A nanobody against an Actinomycetes cupin

How does a binder hold on to exposed strands whose side chains range from tiny and nonpolar to long and charged? That was the problem posed by this site on a cupin from Actinomycetes. Backbone groups needed hydrogen-bond partners, alanines and leucines offered nonpolar surface, and arginines put positive charge right beside them.

The target sequence: MSHPVDDDSKPVDLAALGATLLAATGEDHAGGRAAKTVLHEPGLRATVIALRAGHELAEHDAPPAATLYVHTGQVQLRSDGREQVLTVGQLIAIPHERHSLFAKTDAVVVLTVRYE

The starting nanobody: QVQLVESGGGSVQAGGSLRLSCAASGNISSIEVMGWFRQAPGKEREGVAALLLRLGVAYYADSVKGRFTVSLDNAKNTVYLQMNSLKPEDTALYYCAAVPLDGVFVFADPSKYAYWGQGTQVTVSA

The two are predicted to dock like this:
């Protein structure tokens, strides 16, 4: 009796990928931000994002539904006079309002988005 | 197998505005990030802005934050760079570039971008 494990499905090592992305930001460029999409299924996308301390992401458009998971470090989710600090192991639903994400420390987060 | 075509460059006085466009064609479902680089004569190419297309997340260089805005017209597969409060230091050849779905994105690292446009000149006079 076979176990039909999905041969194309490989777990993502968030610690290893996060470290690789942080290292890839380099010293000589004003990047401080790296990302890799690790899941791209119909209607669902997950991206691992690395941020050096002091760097931020800005929302361009509100996603239909999204979550933010903090794997490493500490970040602030900021919107319209509100901010919320998130730390290792925390998961939050992304607000539908415009927001930004600021790294208080070097950080690795996973952004998962449902899209149409 | 993605083609990127920039437009909207030109000359403007300091304090003015310009809007650059980058239209993507070909296998556009294979693109994860579209971004803008610029290069002034005698300088290294530098990252200006980038947009993670499906996630709706934007990145900006410190030198342009608050003045430049990147946006997407998903129906036209076109990314815009709105440049306000332009300074002579913004004078450069501006390139649109893209990172494929299976690539690694690193802001301001041109070696991670697989597709490039031909560039459009922006000149800001004092």
């Amino acid at each position: 009796m076979s176990h039909p494990v999905d041969d194309d499905s490989k777990p993502v090592d968030l610690a290893a990928l996060g470290a690789t992305l942080l290292a890839a930001t380099g010293e000589d460029h004003a990047g401080g931000r790296a990302a890799k999409t690790v899941l791209h299924e119909p209607g669902l996308r997950a991206t691992v994002i690395a941020l050096r301390a002091g760097h931020e992401l800005a929302e361009h458009d509100a996603p239909p539904a999204a979550t933010l998971y903090v794997h490493t470090g500490q970040v602030q989710l900021r919107s319209d006079g509100r901010e919320q600090v998130l730390t290792v192991g925390q998961l939050i639903a992304i607000p539908h309002e415009r927001h930004s994400l600021f790294a208080k420390t070097d950080a690795v987060v996973v952004l998962t988005v449902r899209y149409e | 197998q993605v083609q990127l075509v920039e437009s909207g460059g030109g000359s403007v006085q300091a304090g003015g505005s310009l809007r650059l466009s980058c239209a993507a064609s070909g296998n556009i479902s294979s693109i994860e990030v579209m971004g803008w680089f610029r290069q002034a004569p005698g300088k290294e190419r530098e990252g200006v802005a980038a947009l993670l297309l499906r996630l709706g997340v934007a990145y900006y260089a410190d030198s342009v934050k608050g003045r430049f805005t990147v946006s997407l017209d998903n129906a036209k597969n076109t990314v815009y760079l709105q440049m306000n409060s332009l300074k002579p230091e913004d004078t450069a050849l501006y390139y649109c570039a893209a990172v494929p779905l299976d690539g690694v994105f690193v802001f301001a690292d041109p070696s991670k971008y697989a597709y490039w446009g031909q560039g459009t000149q922006v000149t800001v006079s004092a």

All the structures and binding outcomes here were computer predictions, with nothing measured. Residues are numbered sequentially along each chain, without an antibody numbering scheme.

At the start, the nanobody's CDR2 made backbone hydrogen bonds to target Ala58, His60 and Asp61, while CDR3 paired with the strand carrying target Arg33 and Ala35. CDR1 supplied a salt bridge to target Arg45. Each step swapped one or two binder residues in the parent, meaning the best design so far, and was judged against it.

Step 1. Leu101→Thr, in CDR3, left predicted binding essentially unchanged. The leucine had rested against target His40, whereas the smaller, more polar threonine only grazed His40, Thr37 and Arg45. That nonpolar contact apparently contributed little. The parent was kept.

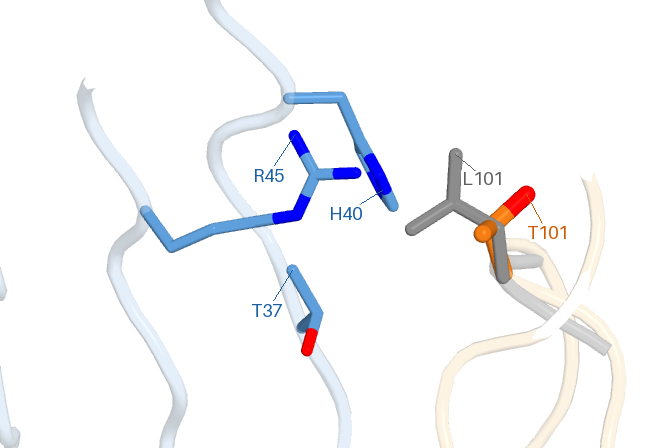
Leu101→Thr near target Thr37, His40 and Arg45, with the old side chain in gray, the new one in orange and the target's residues in blue. Throughout, dashed lines are the polar contacts of just the one model drawn; the text goes by what most predictions agree on, which may be fewer bonds.

Step 2. Phe107→Leu, also in CDR3, was computed to be unfavorable and was dropped. Both residues made a backbone hydrogen bond to target Arg33, but the phenylalanine also lay against that arginine, while the leucine leaned on target Gly31. Perhaps the branched side chain fitted beside the arginine less comfortably than a flat ring.

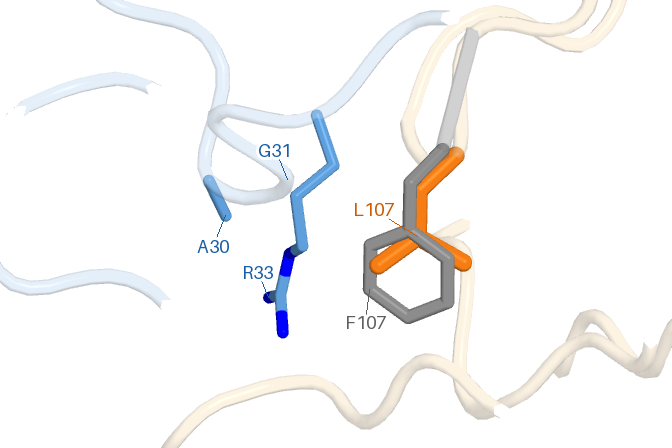
Phe107→Leu with target Ala30, Gly31 and Arg33.

Step 3. Leu51→Gln + Val106→Phe was predicted to destabilize the complex severely. In CDR2, glutamine all but gave up the leucine's contact with target His60. In CDR3, phenylalanine kept the valine's contact with target Ala24 and reached Ala34 too. Elsewhere, binder Arg54 and Tyr59 lost their packing on target Arg45 and Leu57, and binder Tyr60 lost its backbone bond to target Arg33. The ring may have pushed the nanobody out of position, though either swap could have been responsible. Neither was kept.

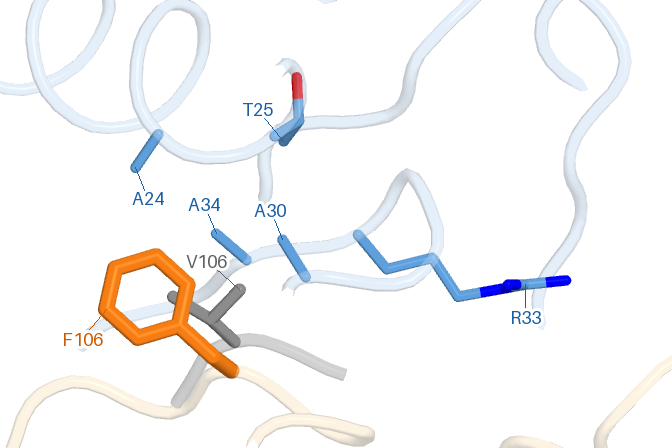
Val106→Phe among target Ala24, Thr25, Ala30, Arg33 and Ala34.

Step 4. Phe107→Ala + Ala108→Gly was computed to be favorable, and this design became the parent. Alanine retained the backbone bond and packing at target Arg33 and added contact with Gly31. Position 108 stayed marginal, brushing target Asp28 instead of His29 and Ala30, while binder Tyr59 came away from target Leu57. Less bulk and a more flexible backbone may have let CDR3 settle against the target, but this step alone could not divide the credit.

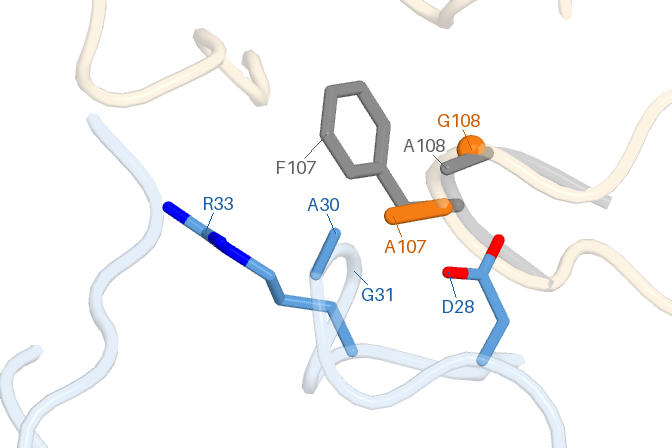
Phe107→Ala + Ala108→Gly beside target Asp28, Ala30, Gly31 and Arg33.

Step 5. Glu32→Asp, in CDR1, was predicted to stabilize the complex and was carried forward. Aspartate preserved the hydrogen bond to target Thr37 and the salt bridge to Arg45, although it gave up the glutamate's packing against both. A new backbone hydrogen bond also appeared between binder Gly103 and target Lys36. One reading is that an acid shorter by one methylene made the same polar bonds while leaving CDR3 room to approach.

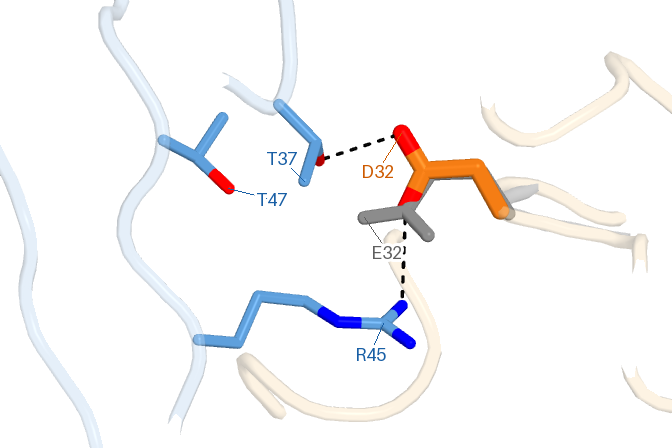
Glu32→Asp facing target Thr37, Arg45 and Thr47.

Step 6. Leu101→Thr + Phe105→Ile proved strongly unfavorable in the computation and was set aside. Threonine still touched target His40, and isoleucine kept the backbone bond and packing at target Ala35 but lost Ala34. The rest of CDR3 rearranged: Gly103 let go of target Lys36, Ala107 left target Gly31, and Val106 moved from target Ala24 to Ala30. A new salt bridge from binder Lys112 to target Glu27 did not compensate. Since Thr101 had been neutral in an earlier parent, suspicion fell on the isoleucine, whose branch next to the backbone may have distorted the loop.

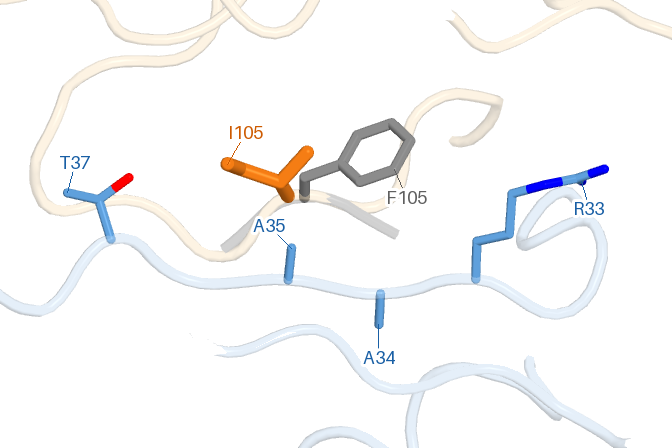
Phe105→Ile alongside target Arg33, Ala34, Ala35 and Thr37.

Step 7. Leu51→Trp made no appreciable difference to predicted binding. The large ring extended the leucine's contact with target His60 to Asp61. In the framework, binder Tyr60 gained a hydrogen bond and packing with target His60, while binder Val70 lost the backbone bond it had been making to that histidine. This looked like an even trade, and Leu51 stayed.

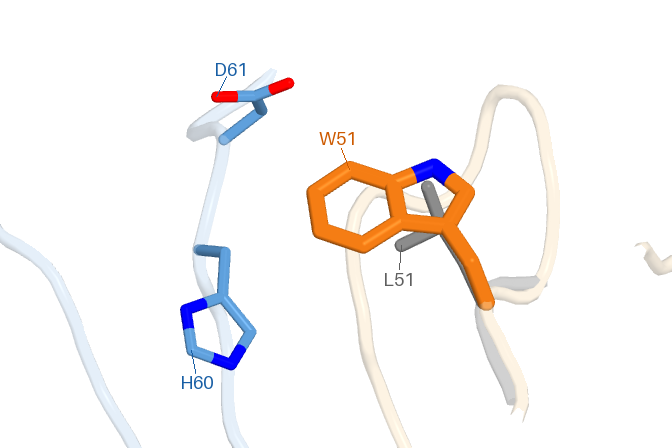
Leu51→Trp next to target His60 and Asp61.

Step 8. Ala107→Leu was predicted to destabilize the complex, so the alanine remained. Leucine held both the backbone bond and the packing at target Arg33, but lost Gly31. Binder Tyr59 regained target Leu57, while binder Gly103 lost its bond to target Lys36. Leucine had now trailed both phenylalanine and alanine, suggesting that its shape suited this spot poorly.

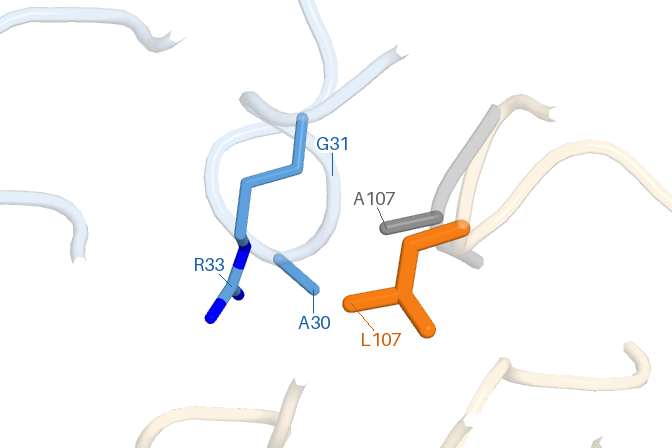
Ala107→Leu with target Ala30, Gly31 and Arg33.

Step 9. Phe105→Leu was computed to be neutral and was not adopted. Leucine kept the backbone bond and packing at target Ala35 and lost the contact with Ala34, while binder Tyr59 recovered target Leu57. An aromatic ring therefore seemed dispensable. Isoleucine had lost the same Ala34 contact in step 6, so that loss was an unlikely explanation for the result there.

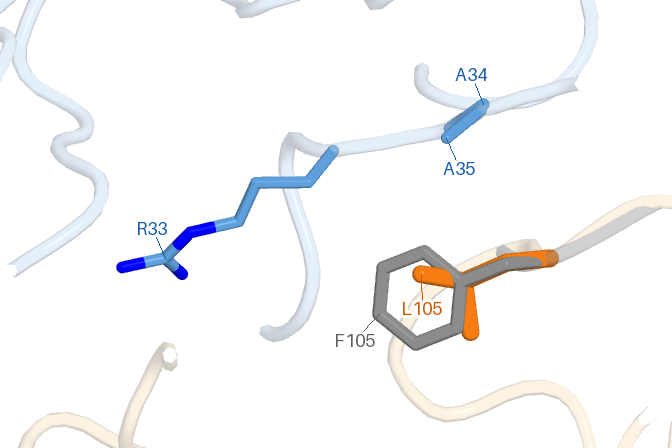
Phe105→Leu against target Arg33, Ala34 and Ala35.

Step 10. Gly56→Ala + Phe105→Tyr came out as unfavorable in the prediction, and the parent stood. The CDR2 glycine had made backbone bonds to both target His60 and Asp61; alanine kept the first and merely packed against Asp61. Tyrosine reproduced the phenylalanine's contacts with target Ala34 and Ala35. The cost might have come from the missing bond or from placing a hydroxyl by a nonpolar patch, and the two could not be separated.

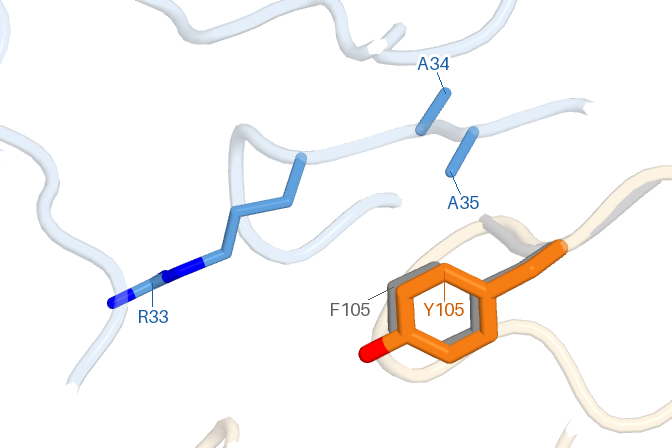
Phe105→Tyr beside target Arg33, Ala34 and Ala35.

Step 11. With Leu51→Tyr + Phe105→Leu, the predicted stability of the complex hardly moved. Tyrosine exchanged packing on target His60 for a hydrogen bond to Asp61, and binder Tyr60 again replaced Val70 as a hydrogen-bond partner of that histidine. Leu105 held target Ala35 without Ala34, and binder Tyr59 regained target Leu57. Position 51 seemed able to accept either large aromatic without profiting, and neither swap was kept.

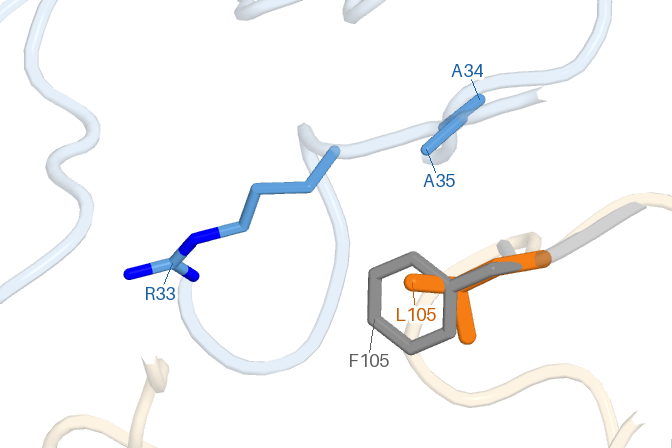
Phe105→Leu near target Arg33, Ala34 and Ala35.

Step 12. Gly56→Met + Ala107→Glu was computed to be neither favorable nor unfavorable, leaving the parent in place. Glutamate added a salt bridge to target Arg33 and hydrogen bonds to the backbone of target Gly31, Gly32 and Arg33. Methionine packed against target His60 and Asp61 but lacked the glycine's backbone bond to Asp61, and binder Leu51 lost His60. A gain at one site may have cancelled a loss at the other, or the new polar bonds may simply have repaid the cost of shedding water.

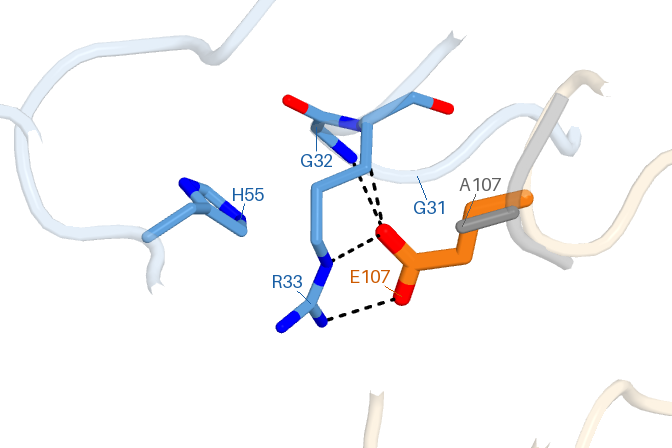
Ala107→Glu with target Gly31, Gly32, Arg33 and His55.

Step 13. Arg54→Val, in CDR2, had little effect on computed binding. Valine maintained the packing against target Arg45 and Tyr115 while removing a positive charge that had sat close to Arg45. Relieving that repulsion might have been expected to help, and the contacts did not reveal why it made so little difference. Arg54 was retained.

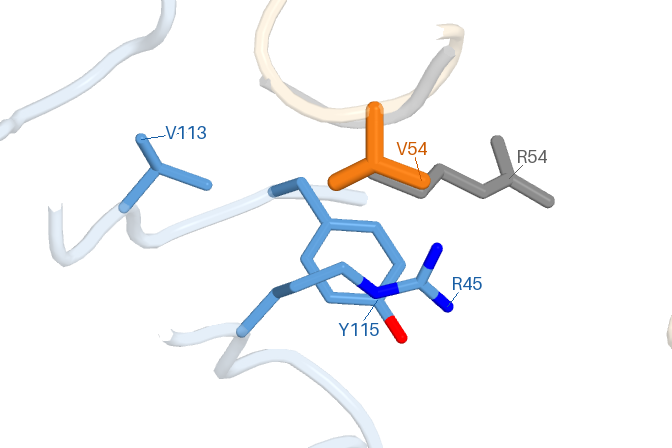
Arg54→Val by target Arg45, Val113 and Tyr115.

Step 14. Val104→Thr, in CDR3, left the complex about as stable as the parent in the model and was not taken up. These similarly shaped side chains both only skimmed target Leu21, Ala35 and Lys36. With so little contact, exchanging a methyl for a hydroxyl presumably mattered little.

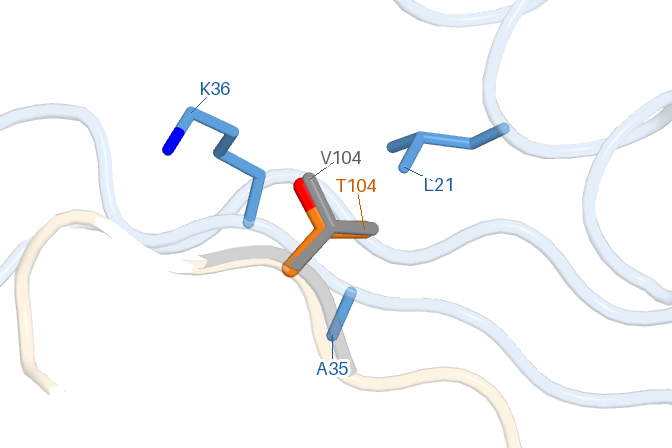
Val104→Thr near target Leu21, Ala35 and Lys36.

Step 15. Ala107→Phe, restoring the original residue, was computed to be unfavorable and was discarded. The ring kept the bond and packing at target Arg33 but lost Gly31; binder Leu51 also lost target His60, while binder Tyr59 regained target Leu57. Because Gly108 remained, this isolated one half of step 4. Alanine itself was preferred over phenylalanine in this parent, probably for its small size, while the glycine's contribution stayed unknown.

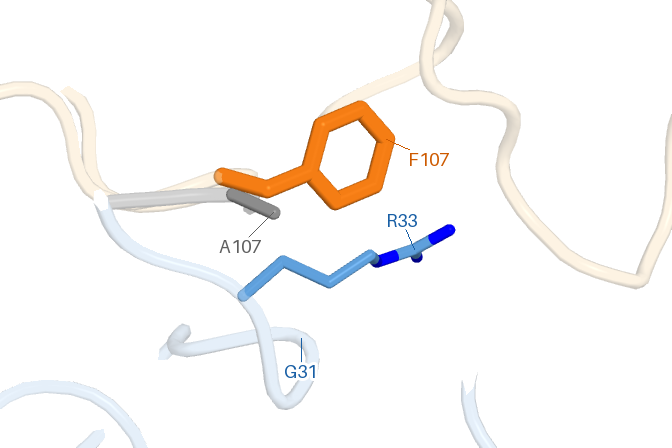
Ala107→Phe next to target Gly31 and Arg33.

Step 16. Tyr59→Lys, in CDR2, was predicted to destabilize the complex sharply, and the tyrosine stayed. Both side chains lay against target Arg33, but lysine brought a positive charge up to it. Repulsion, together with the loss of a ring well suited to lying along an arginine, was the likely cause. Compare step 13, where a like charge near Arg45 had seemed almost harmless.

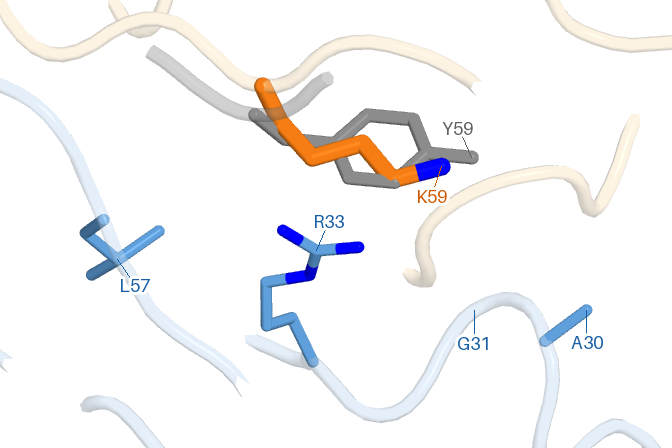
Tyr59→Lys among target Ala30, Gly31, Arg33 and Leu57.

Step 17. Ala107→Ser was roughly neutral for predicted binding, so alanine was kept. Serine preserved the backbone bond and packing at target Arg33, and traded packing on Gly31 for hydrogen bonds to the backbone of Gly31 and Arg33. Like the glutamate result, this suggested that a polar group could find partners here without bringing a net gain.

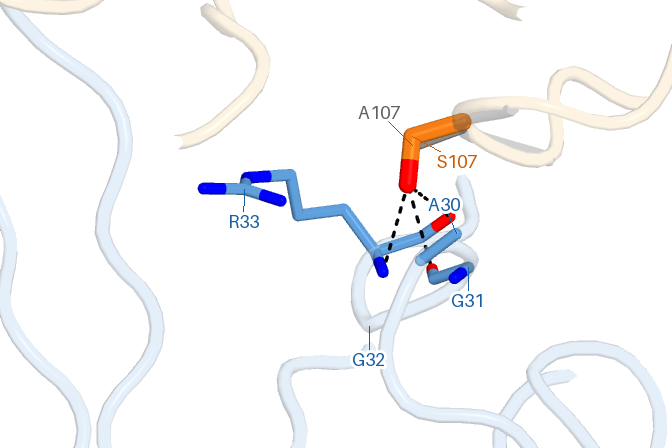
Ala107→Ser with target Ala30, Gly31, Gly32 and Arg33.

Step 18. Arg54→Gln + Val106→Trp was computed to be highly unfavorable and was not carried forward. Glutamine still packed against target Arg45 and Tyr115, without the like charge. Tryptophan spread from the valine's contact, target Ala24, onto Ala34, as phenylalanine had in step 3. Given that position 54 had tolerated valine, crowding between the target's helix and strand at position 106 was the likelier culprit, although neither aromatic swap was tested alone.

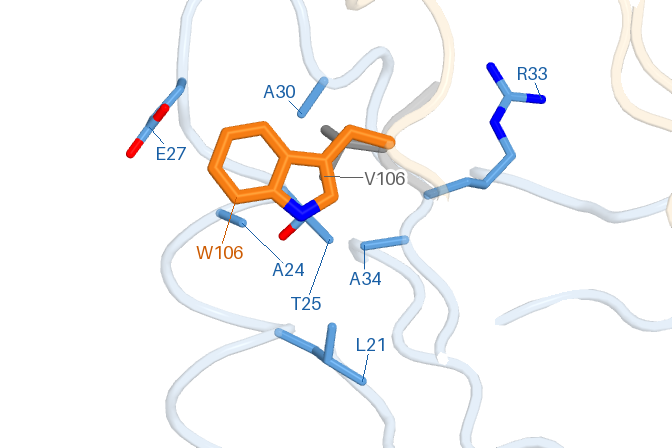
Val106→Trp amid target Leu21, Ala24, Thr25, Glu27, Ala30, Arg33 and Ala34.

The best design overall was the one from step 5, carrying Glu32→Asp + Phe107→Ala + Ala108→Gly. It was predicted to bind far better than the starting nanobody, and its interface was modelled with confidence.

Its sequence: QVQLVESGGGSVQAGGSLRLSCAASGNISSIDVMGWFRQAPGKEREGVAALLLRLGVAYYADSVKGRFTVSLDNAKNTVYLQMNSLKPEDTALYYCAAVPLDGVFVAGDPSKYAYWGQGTQVTVSA

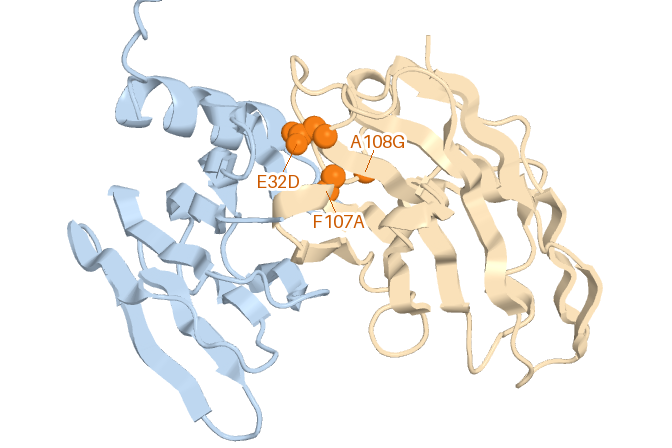
The whole final complex, with the target in pale blue, the binder in pale orange and the side chains that differ from the start as orange spheres.

So what did this target want? The predictions favored a binder that met its backbone closely. Binder Gly56 and Ala58 bonded to the target's stretch from Ala58 to Asp61, and binder residues 102, 103, 105 and 107 to the strand from Arg33 to Lys36. Binder Leu55, never varied, covered target Arg45, Thr47, Leu111 and Val113.

Among binder side chains, the predictions favored a short acid at 32 for target Thr37 and Arg45, tyrosine over lysine at 59 against target Arg33, and a small residue, alanine or serine, at 107. Phenylalanine or leucine served at 105 over target Ala35, and the compact valine appeared to suit 106 beside target Ala24. Positions 51, 54, 101 and 104 each tolerated at least one alternative without gaining from it.

The predictions argued against a positive charge at 59 and bulky nonpolar residues at 107. Less certainly, because these came only in pairs, they also argued against aromatics at 106, isoleucine at 105, and alanine at 56 combined with tyrosine at 105. Extra contacts were no guarantee of a gain here, and every swap that was kept had made a side chain smaller.